Side-chain requirements of a minibinder against a Veillonella Se/S carrier-like protein

The target is a putative Se/S carrier protein-like domain-containing protein from an unclassified Veillonella, and the sequence used may represent a single domain of it.

Target sequence: MNVFAVDSKKPDTATDKVPQKVLVLFSSYYFADKADKMLGQYKVPHQLMPVPPELSSACGLSIGVQEEYIEEVLRIFEVEKITPSHMYYYEKGKEPTEYVRRSC

The binder is a 90-residue minibinder with the starting sequence: HLFRLKQLEFSADKGRALFIFERKDTGEEILITYDKDAKLPFEVYDSATDTLETLNSEQGLQFLLDMLAENGIPITPDIQAVIDFIRAQQ

Backbone model:
């Protein structure tokens, strides 16, 4: 739908519930670093960060993104040949739950 | 000074940190990770060569300090906090 529907006034502060953050994990530093660089080049808001100790991974680095960007992130990864290992919904104080890519 | 500090992530309660140094002319990176719970707490990844080295706490801290000094990066309060945390774990 139209993501730029005219808002006569768009509030500066969103009143949305705090967005769930999706953590994307990788099997190697190579993929984590490449993902960070490519998302930066595509100007997708993201953050390369240490994997939280609650999560098990072969590589200790992850990329955090807000949920609204995850489809764009996955498209970029396909184009750039970046293979993520696992993805999790991650919110402080809650059990992580695995994010499963929908039927696309 | 070949590198700048591109990013610093630190969680004292998780005992984890990440420094990303970016070479100014090429964009190639050196990533230094710290994990207080690992047997060898430091990992140094060099994207230019795709190599990973693991270091003990003393070696890794010295590598980090050398990177900061060699590249003229001042010890800001957030960098100092990470250094202090790492020293407290030794």
């Amino acid at each position: 739908m139209n993501v730029f529907a005219v808002d006569s006034k768009k509030p500066d502060t969103a009143t949305d519930k705090v967005p769930q953050k999706v953590l994307v994990l990788f099997s190697s530093y190579y993929f984590a670093d490449k993902a960070d660089k490519m998302l930066g080049q595509y100007k997708v808001p993201h953050q390369l960060m240490p994997v939280p100790p609650e999560l098990s991974s072969a590589c200790g680095l992850s990329i955090g993104v807000q949920e609204e960007y995850i489809e764009e992130v996955l498209r970029i990864f396909e184009v750039e040949k970046i293979t993520p290992s696992h993805m999790y919904y991650y919110e402080k104080g809650k059990e992580p739950t695995e994010y499963v890519r929908r039927s696309c | 000074h070949l590198f700048r500090l591109k990013q610093l992530e630190f969680s004292a309660d998780k005992g984890r940190a990440l420094f990303i140094f970016e070479r100014k002319d090429t964009g190639e990176e050196i990533l230094i990770t710290y994990d207080k719970d690992a047997k060898l707490p430091f990992e140094v990844y060099d994207s230019a060569t795709d190599t990973l080295e693991t270091l003990n706490s003393e070696q890794g801290l010295q590598f980090l300090l050398d990177m900061l000094a060699e590249n003229g990066i001042p010890i800001t309060p957030d960098i100092q906090a990470v250094i202090d945390f790492i020293r407290a774990q030794q």

The site on the target combines a helical surface bearing two tyrosines (Y29, Y30) and a charged cluster (D33, D36, K37), a largely nonpolar strand surface (Q47 to P50, with L61), and a proline-rich loop (V51 to E54). The binder meets it mainly with side chains from its strands. Each candidate carries one or two swaps made on the template, meaning the best design so far, and is compared with it. All structures and effects described here come from a structural model, and remain plausible predictions that no measurement has verified.

1. Carrying K6→R and E43→D, the candidate is predicted to be a stronger binder than the starting template. Binder position 6, on the first strand, keeps its salt bridge to target D36, while position 43, on the fourth, still hydrogen-bonds to target Y29 and lies against it. The unchanged contacts do not explain the gain, and neither swap can take the credit alone. Both enter the template.

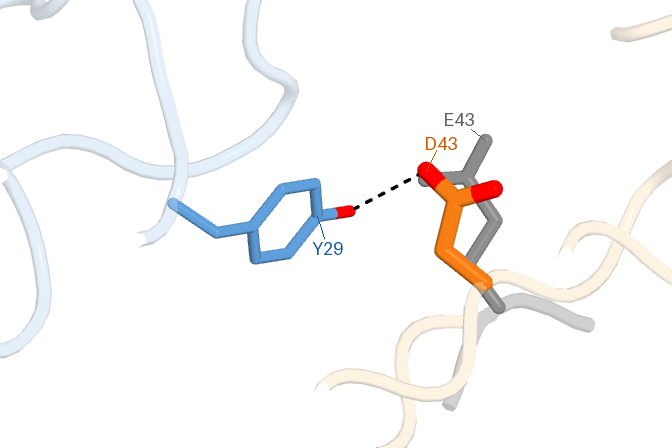
E43→D beside target Y29, with the old side chain in gray, the new one in orange and the target in blue. In every panel, a dashed line is a polar contact in that particular model; only those that persist from model to model count as bonds in the text.

2. The E29→R variant is predicted to bind more strongly. On the binder's third strand, E29 places a negative charge close to target D33 and D36. Arginine forms salt bridges with both and still rests against target K37, so the gain plausibly comes from turning repulsion into attraction. Elsewhere, binder Y45 gains contact with target Y30, and binder R6 loses its bridge to D36. This candidate becomes the template.

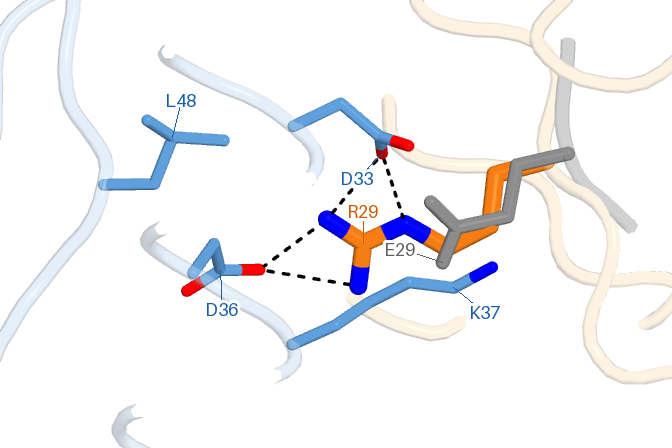
E29→R among target D33, D36, K37 and L48.

3. D50→F appears to have no effect on predicted binding to the target. Aspartate and phenylalanine at this position on the binder's fifth strand both lie against target Y30, and the aromatic ring seems to add nothing useful. The template keeps D50.

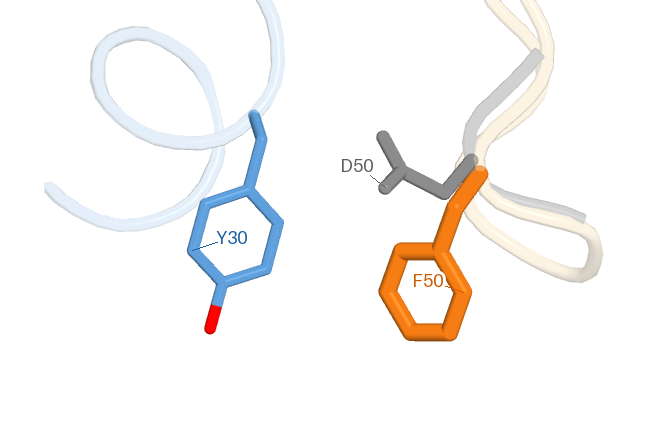
D50→F next to target Y30.

4. With L31→A under evaluation, the resulting binder is predicted to be far looser than the template. L31, on the binder's third strand, rests against target D33, whereas the alanine variant cannot be placed on the target with confidence. A methyl group probably leaves empty much of the space that leucine fills. L31 is retained.

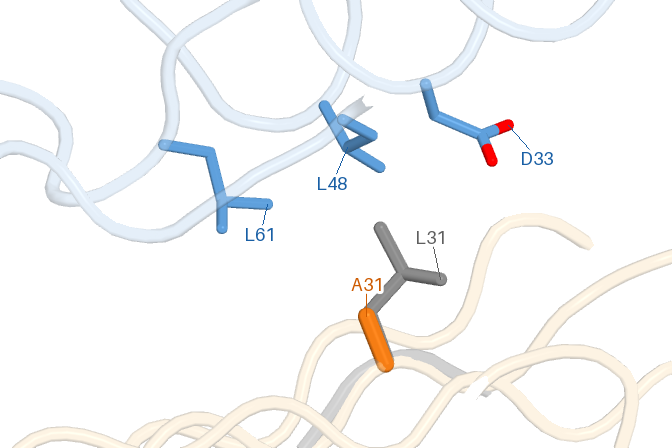
L31→A near target D33, L48 and L61, with the variant laid onto the template's pose.

5. Carrying R29→N, the candidate is expected to bind more weakly than the template. The shorter, neutral asparagine offers a hydrogen bond to target D33 in place of salt bridges to D33 and D36 and contact with K37. Binder G27 also loses its backbone hydrogen bond to target K37, and binder L31 its contact with D33. Binder R6 regains its bridge to target D36, but this apparently cannot replace a positive charge that reaches both acids. R29 stays.

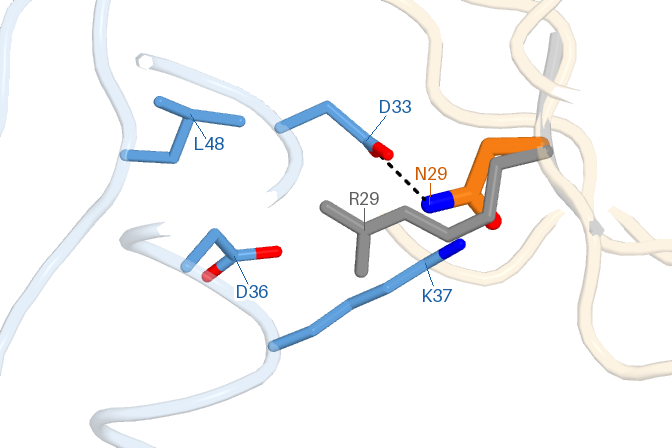
R29→N among target D33, D36, K37 and L48.

6. The variant with L5→H and T76→N is computed to bind about as strongly as the template. Binder position 5 lies on the first strand and position 76 in a loop. Neither makes lasting contact with the target before or after the swaps, which fits the neutral result. Neither swap is kept.

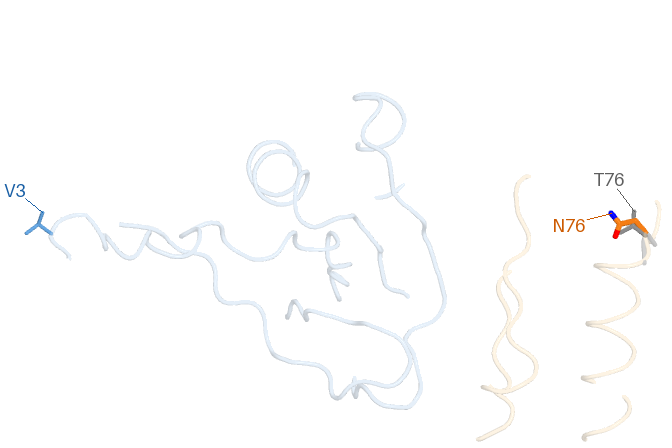
T76→N, shown with target V3.

7. E9→N and E28→D together appear to leave predicted binding unchanged. E9, on the binder's first strand, hydrogen-bonds to target Q47 and lies against it, while asparagine only grazes target Q47 to P50. Binder position 28, on the third strand, hardly reaches target K37 with either acid. The E9 contacts therefore seem dispensable, although the swaps are not tested separately. The template stands.

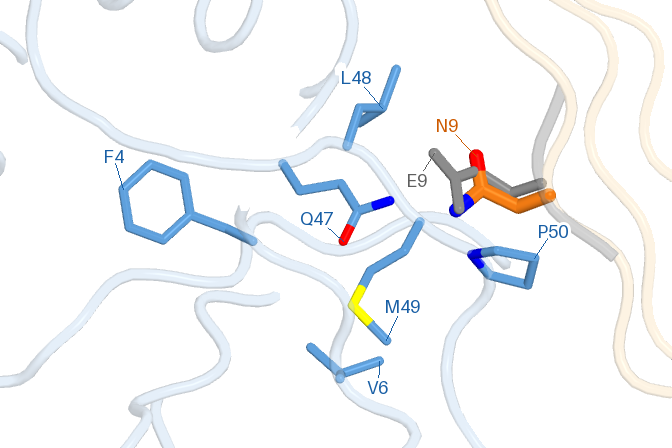
E9→N with target F4, V6 and Q47 to P50.

8. The pair under evaluation is L31→R and T76→Y, and the modelled result is a far looser binder. No reliable bound arrangement emerges, so the new contacts are unknown. In the template, binder L31 touches target D33, while loop residue T76 has no stable target contact. Suspicion thus falls on the arginine, which may fit poorly in the leucine's space despite the nearby acid, but the pairing prevents firm attribution. Both swaps are dropped.

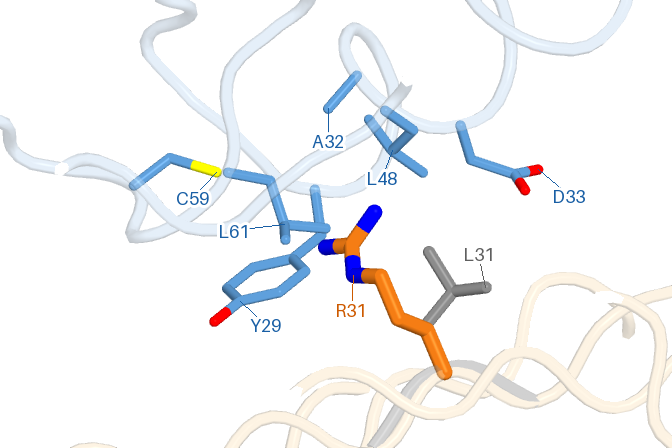
L31→R near target Y29, A32, D33, L48, C59 and L61, with the variant laid onto the template's pose.

9. Carrying D43→E, the binder is predicted to be no different in affinity from the template. The swap restores the starting residue, and both acids hydrogen-bond to target Y29 and sit against it. This hints that K6→R mattered more in the first candidate, though the comparison is imperfect because binder R29 is now present. The template keeps D43.

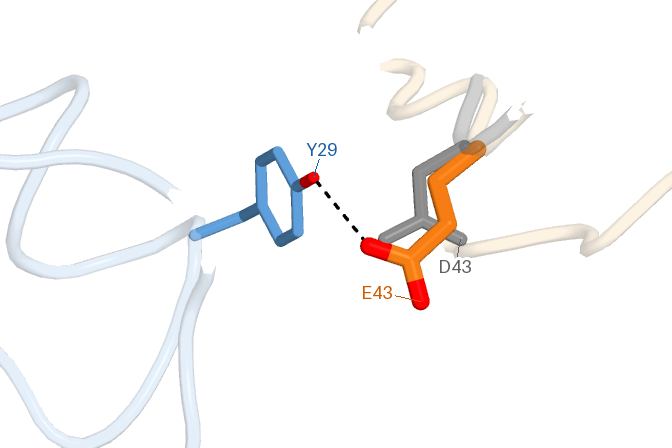
D43→E beside target Y29.

10. The Q7→W variant is expected to bind far less strongly. Q7, on the binder's first strand, hydrogen-bonds to the backbone of target L48, whereas tryptophan gives up that bond and leans on target Q47. Binder E9 also stops packing against Q47, binder K14 loses a hydrogen bond to target Y90, and binder D50 parts from target Y30. Such scattered losses suggest that the bulky ring shifts the binder's seating. Q7 is retained.

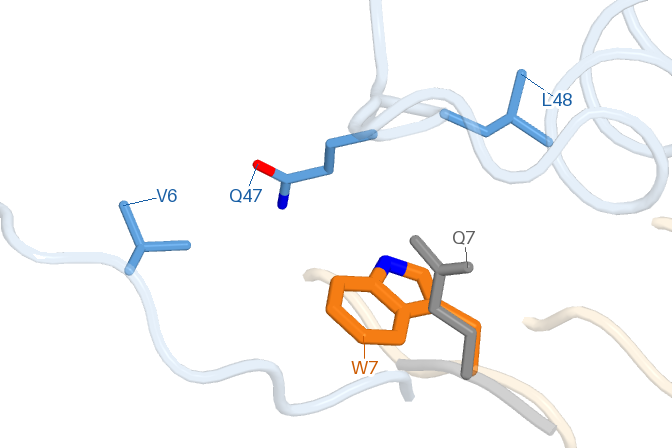
Q7→W with target V6, Q47 and L48.

11. K14→D appears to improve predicted binding. In this binder loop, lysine touches target P52 and P53, forms a salt bridge with E54 and hydrogen-bonds to Y90. Aspartate keeps the P53 contact and bridges to target K92, at the price of a like charge near E54. The new pairing may outweigh the losses, although the contacts alone would not foretell this. D14 joins the template.

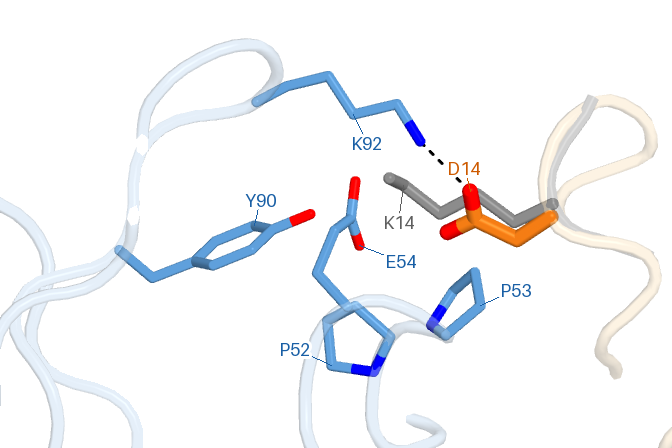
K14→D among target P52, P53, E54, Y90 and K92.

12. With D50→I under evaluation, the binder is computed to be about as tight as the template. Isoleucine lies against target Y30 just as aspartate does, so a branched nonpolar side chain seems no more useful here than an aromatic one. The swap is not kept.

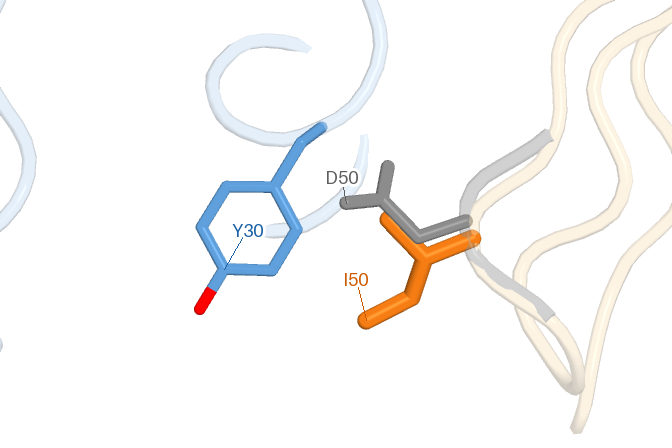
D50→I next to target Y30.

13. Carrying D50→E, the candidate is expected to bind no differently from the template. Glutamate preserves both the charge and the contact with target Y30, and its extra reach brings no evident benefit. D50 remains.

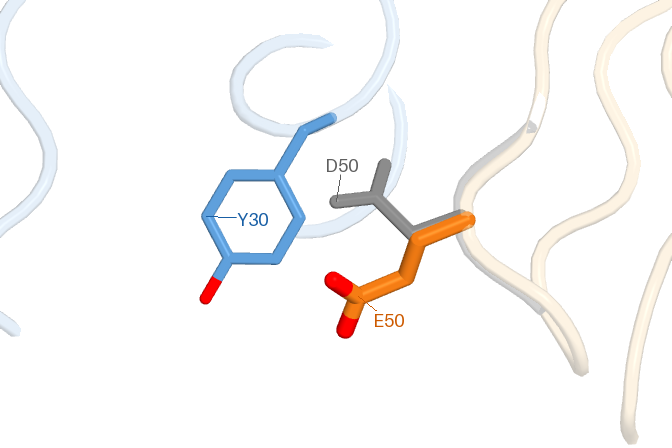
D50→E next to target Y30, with the template laid onto the variant's pose.

14. The variant with D43→N and D50→V is predicted to bind about as strongly. Binder N43 maintains the hydrogen bond and packing with target Y29, suggesting that this contact does not need a charge. Binder V50 only brushes target Y30, at no apparent cost. The template is unchanged.

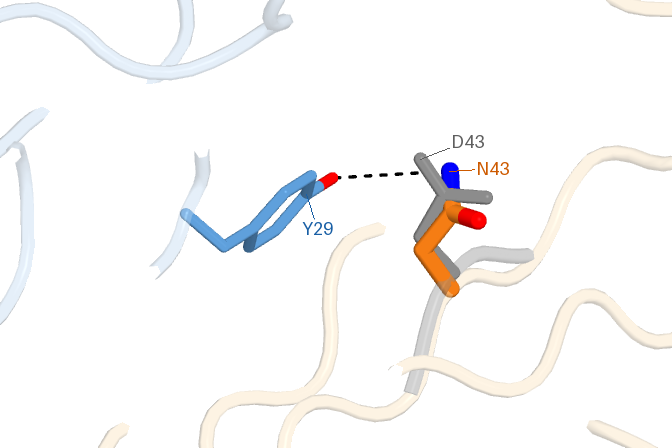
D43→N beside target Y29.

15. Q7→Y with L31→A appears to impair predicted binding severely. The swaps remove the binder glutamine that bonds to the target L48 backbone and the leucine that meets target D33, and the variant finds no dependable position on the target. Since L31→A alone causes a large predicted loss, the tyrosine's own effect cannot be judged. Neither swap is kept.

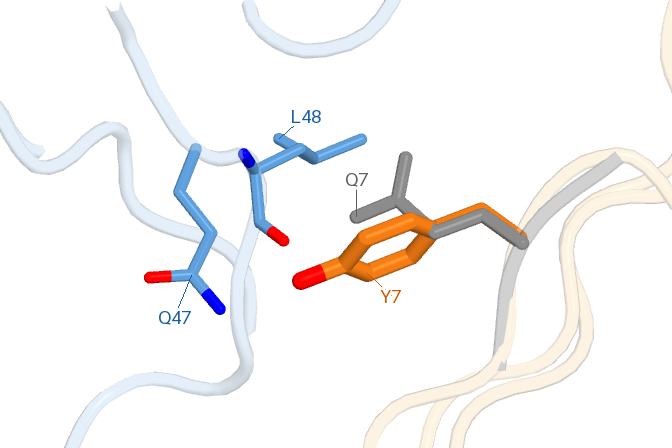
Q7→Y near target Q47 and L48, with the variant laid onto the template's pose.

16. The swap under evaluation is L52→I, and the resulting binder is expected to be about as tight as the template. Both isomers rest against target Y29 from the binder's fifth strand, so this contact seems to tolerate a change in branching. L52 stays.

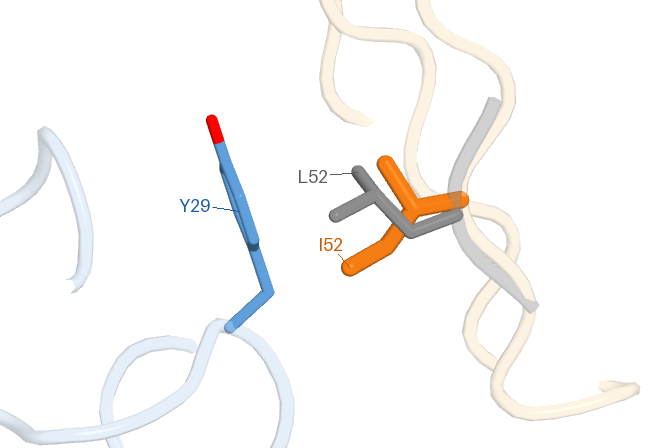
L52→I beside target Y29.

The best design overall is candidate 11, which differs from the start by K6→R, K14→D, E29→R and E43→D. It is predicted to bind far better than the starting design, and its interface is modelled with confidence.

Final sequence: HLFRLRQLEFSADDGRALFIFERKDTGERILITYDKDAKLPFDVYDSATDTLETLNSEQGLQFLLDMLAENGIPITPDIQAVIDFIRAQQ

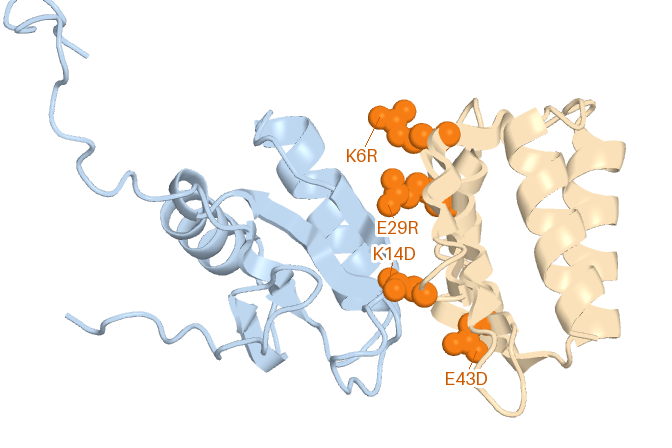
The final complex, with the target in pale blue, the binder in pale orange and the side chains that differ from the start as orange spheres.

Against this target, the predictions favor glutamine at binder position 7 to bond with the target L48 backbone, leucine at 31 to fill the space beside target D33, and arginine at 29 to pair with target D33 and D36. At binder position 14 they prefer aspartate, which reaches target K92, over lysine. Binder R16 and L18 cover the target's prolines and leucines, and binder T33 and Y45 its tyrosines, but no candidate tests these positions.

Other binder positions look more permissive. Position 43 accepts aspartate, glutamate or asparagine as a hydrogen-bonding partner for target Y29, position 52 takes leucine or isoleucine, and position 50 tolerates acidic and nonpolar residues alike. The predictions argue against an acid or a short neutral amide at binder position 29, a ring as bulky as tryptophan at 7, and a small or, less certainly, a positively charged side chain at 31.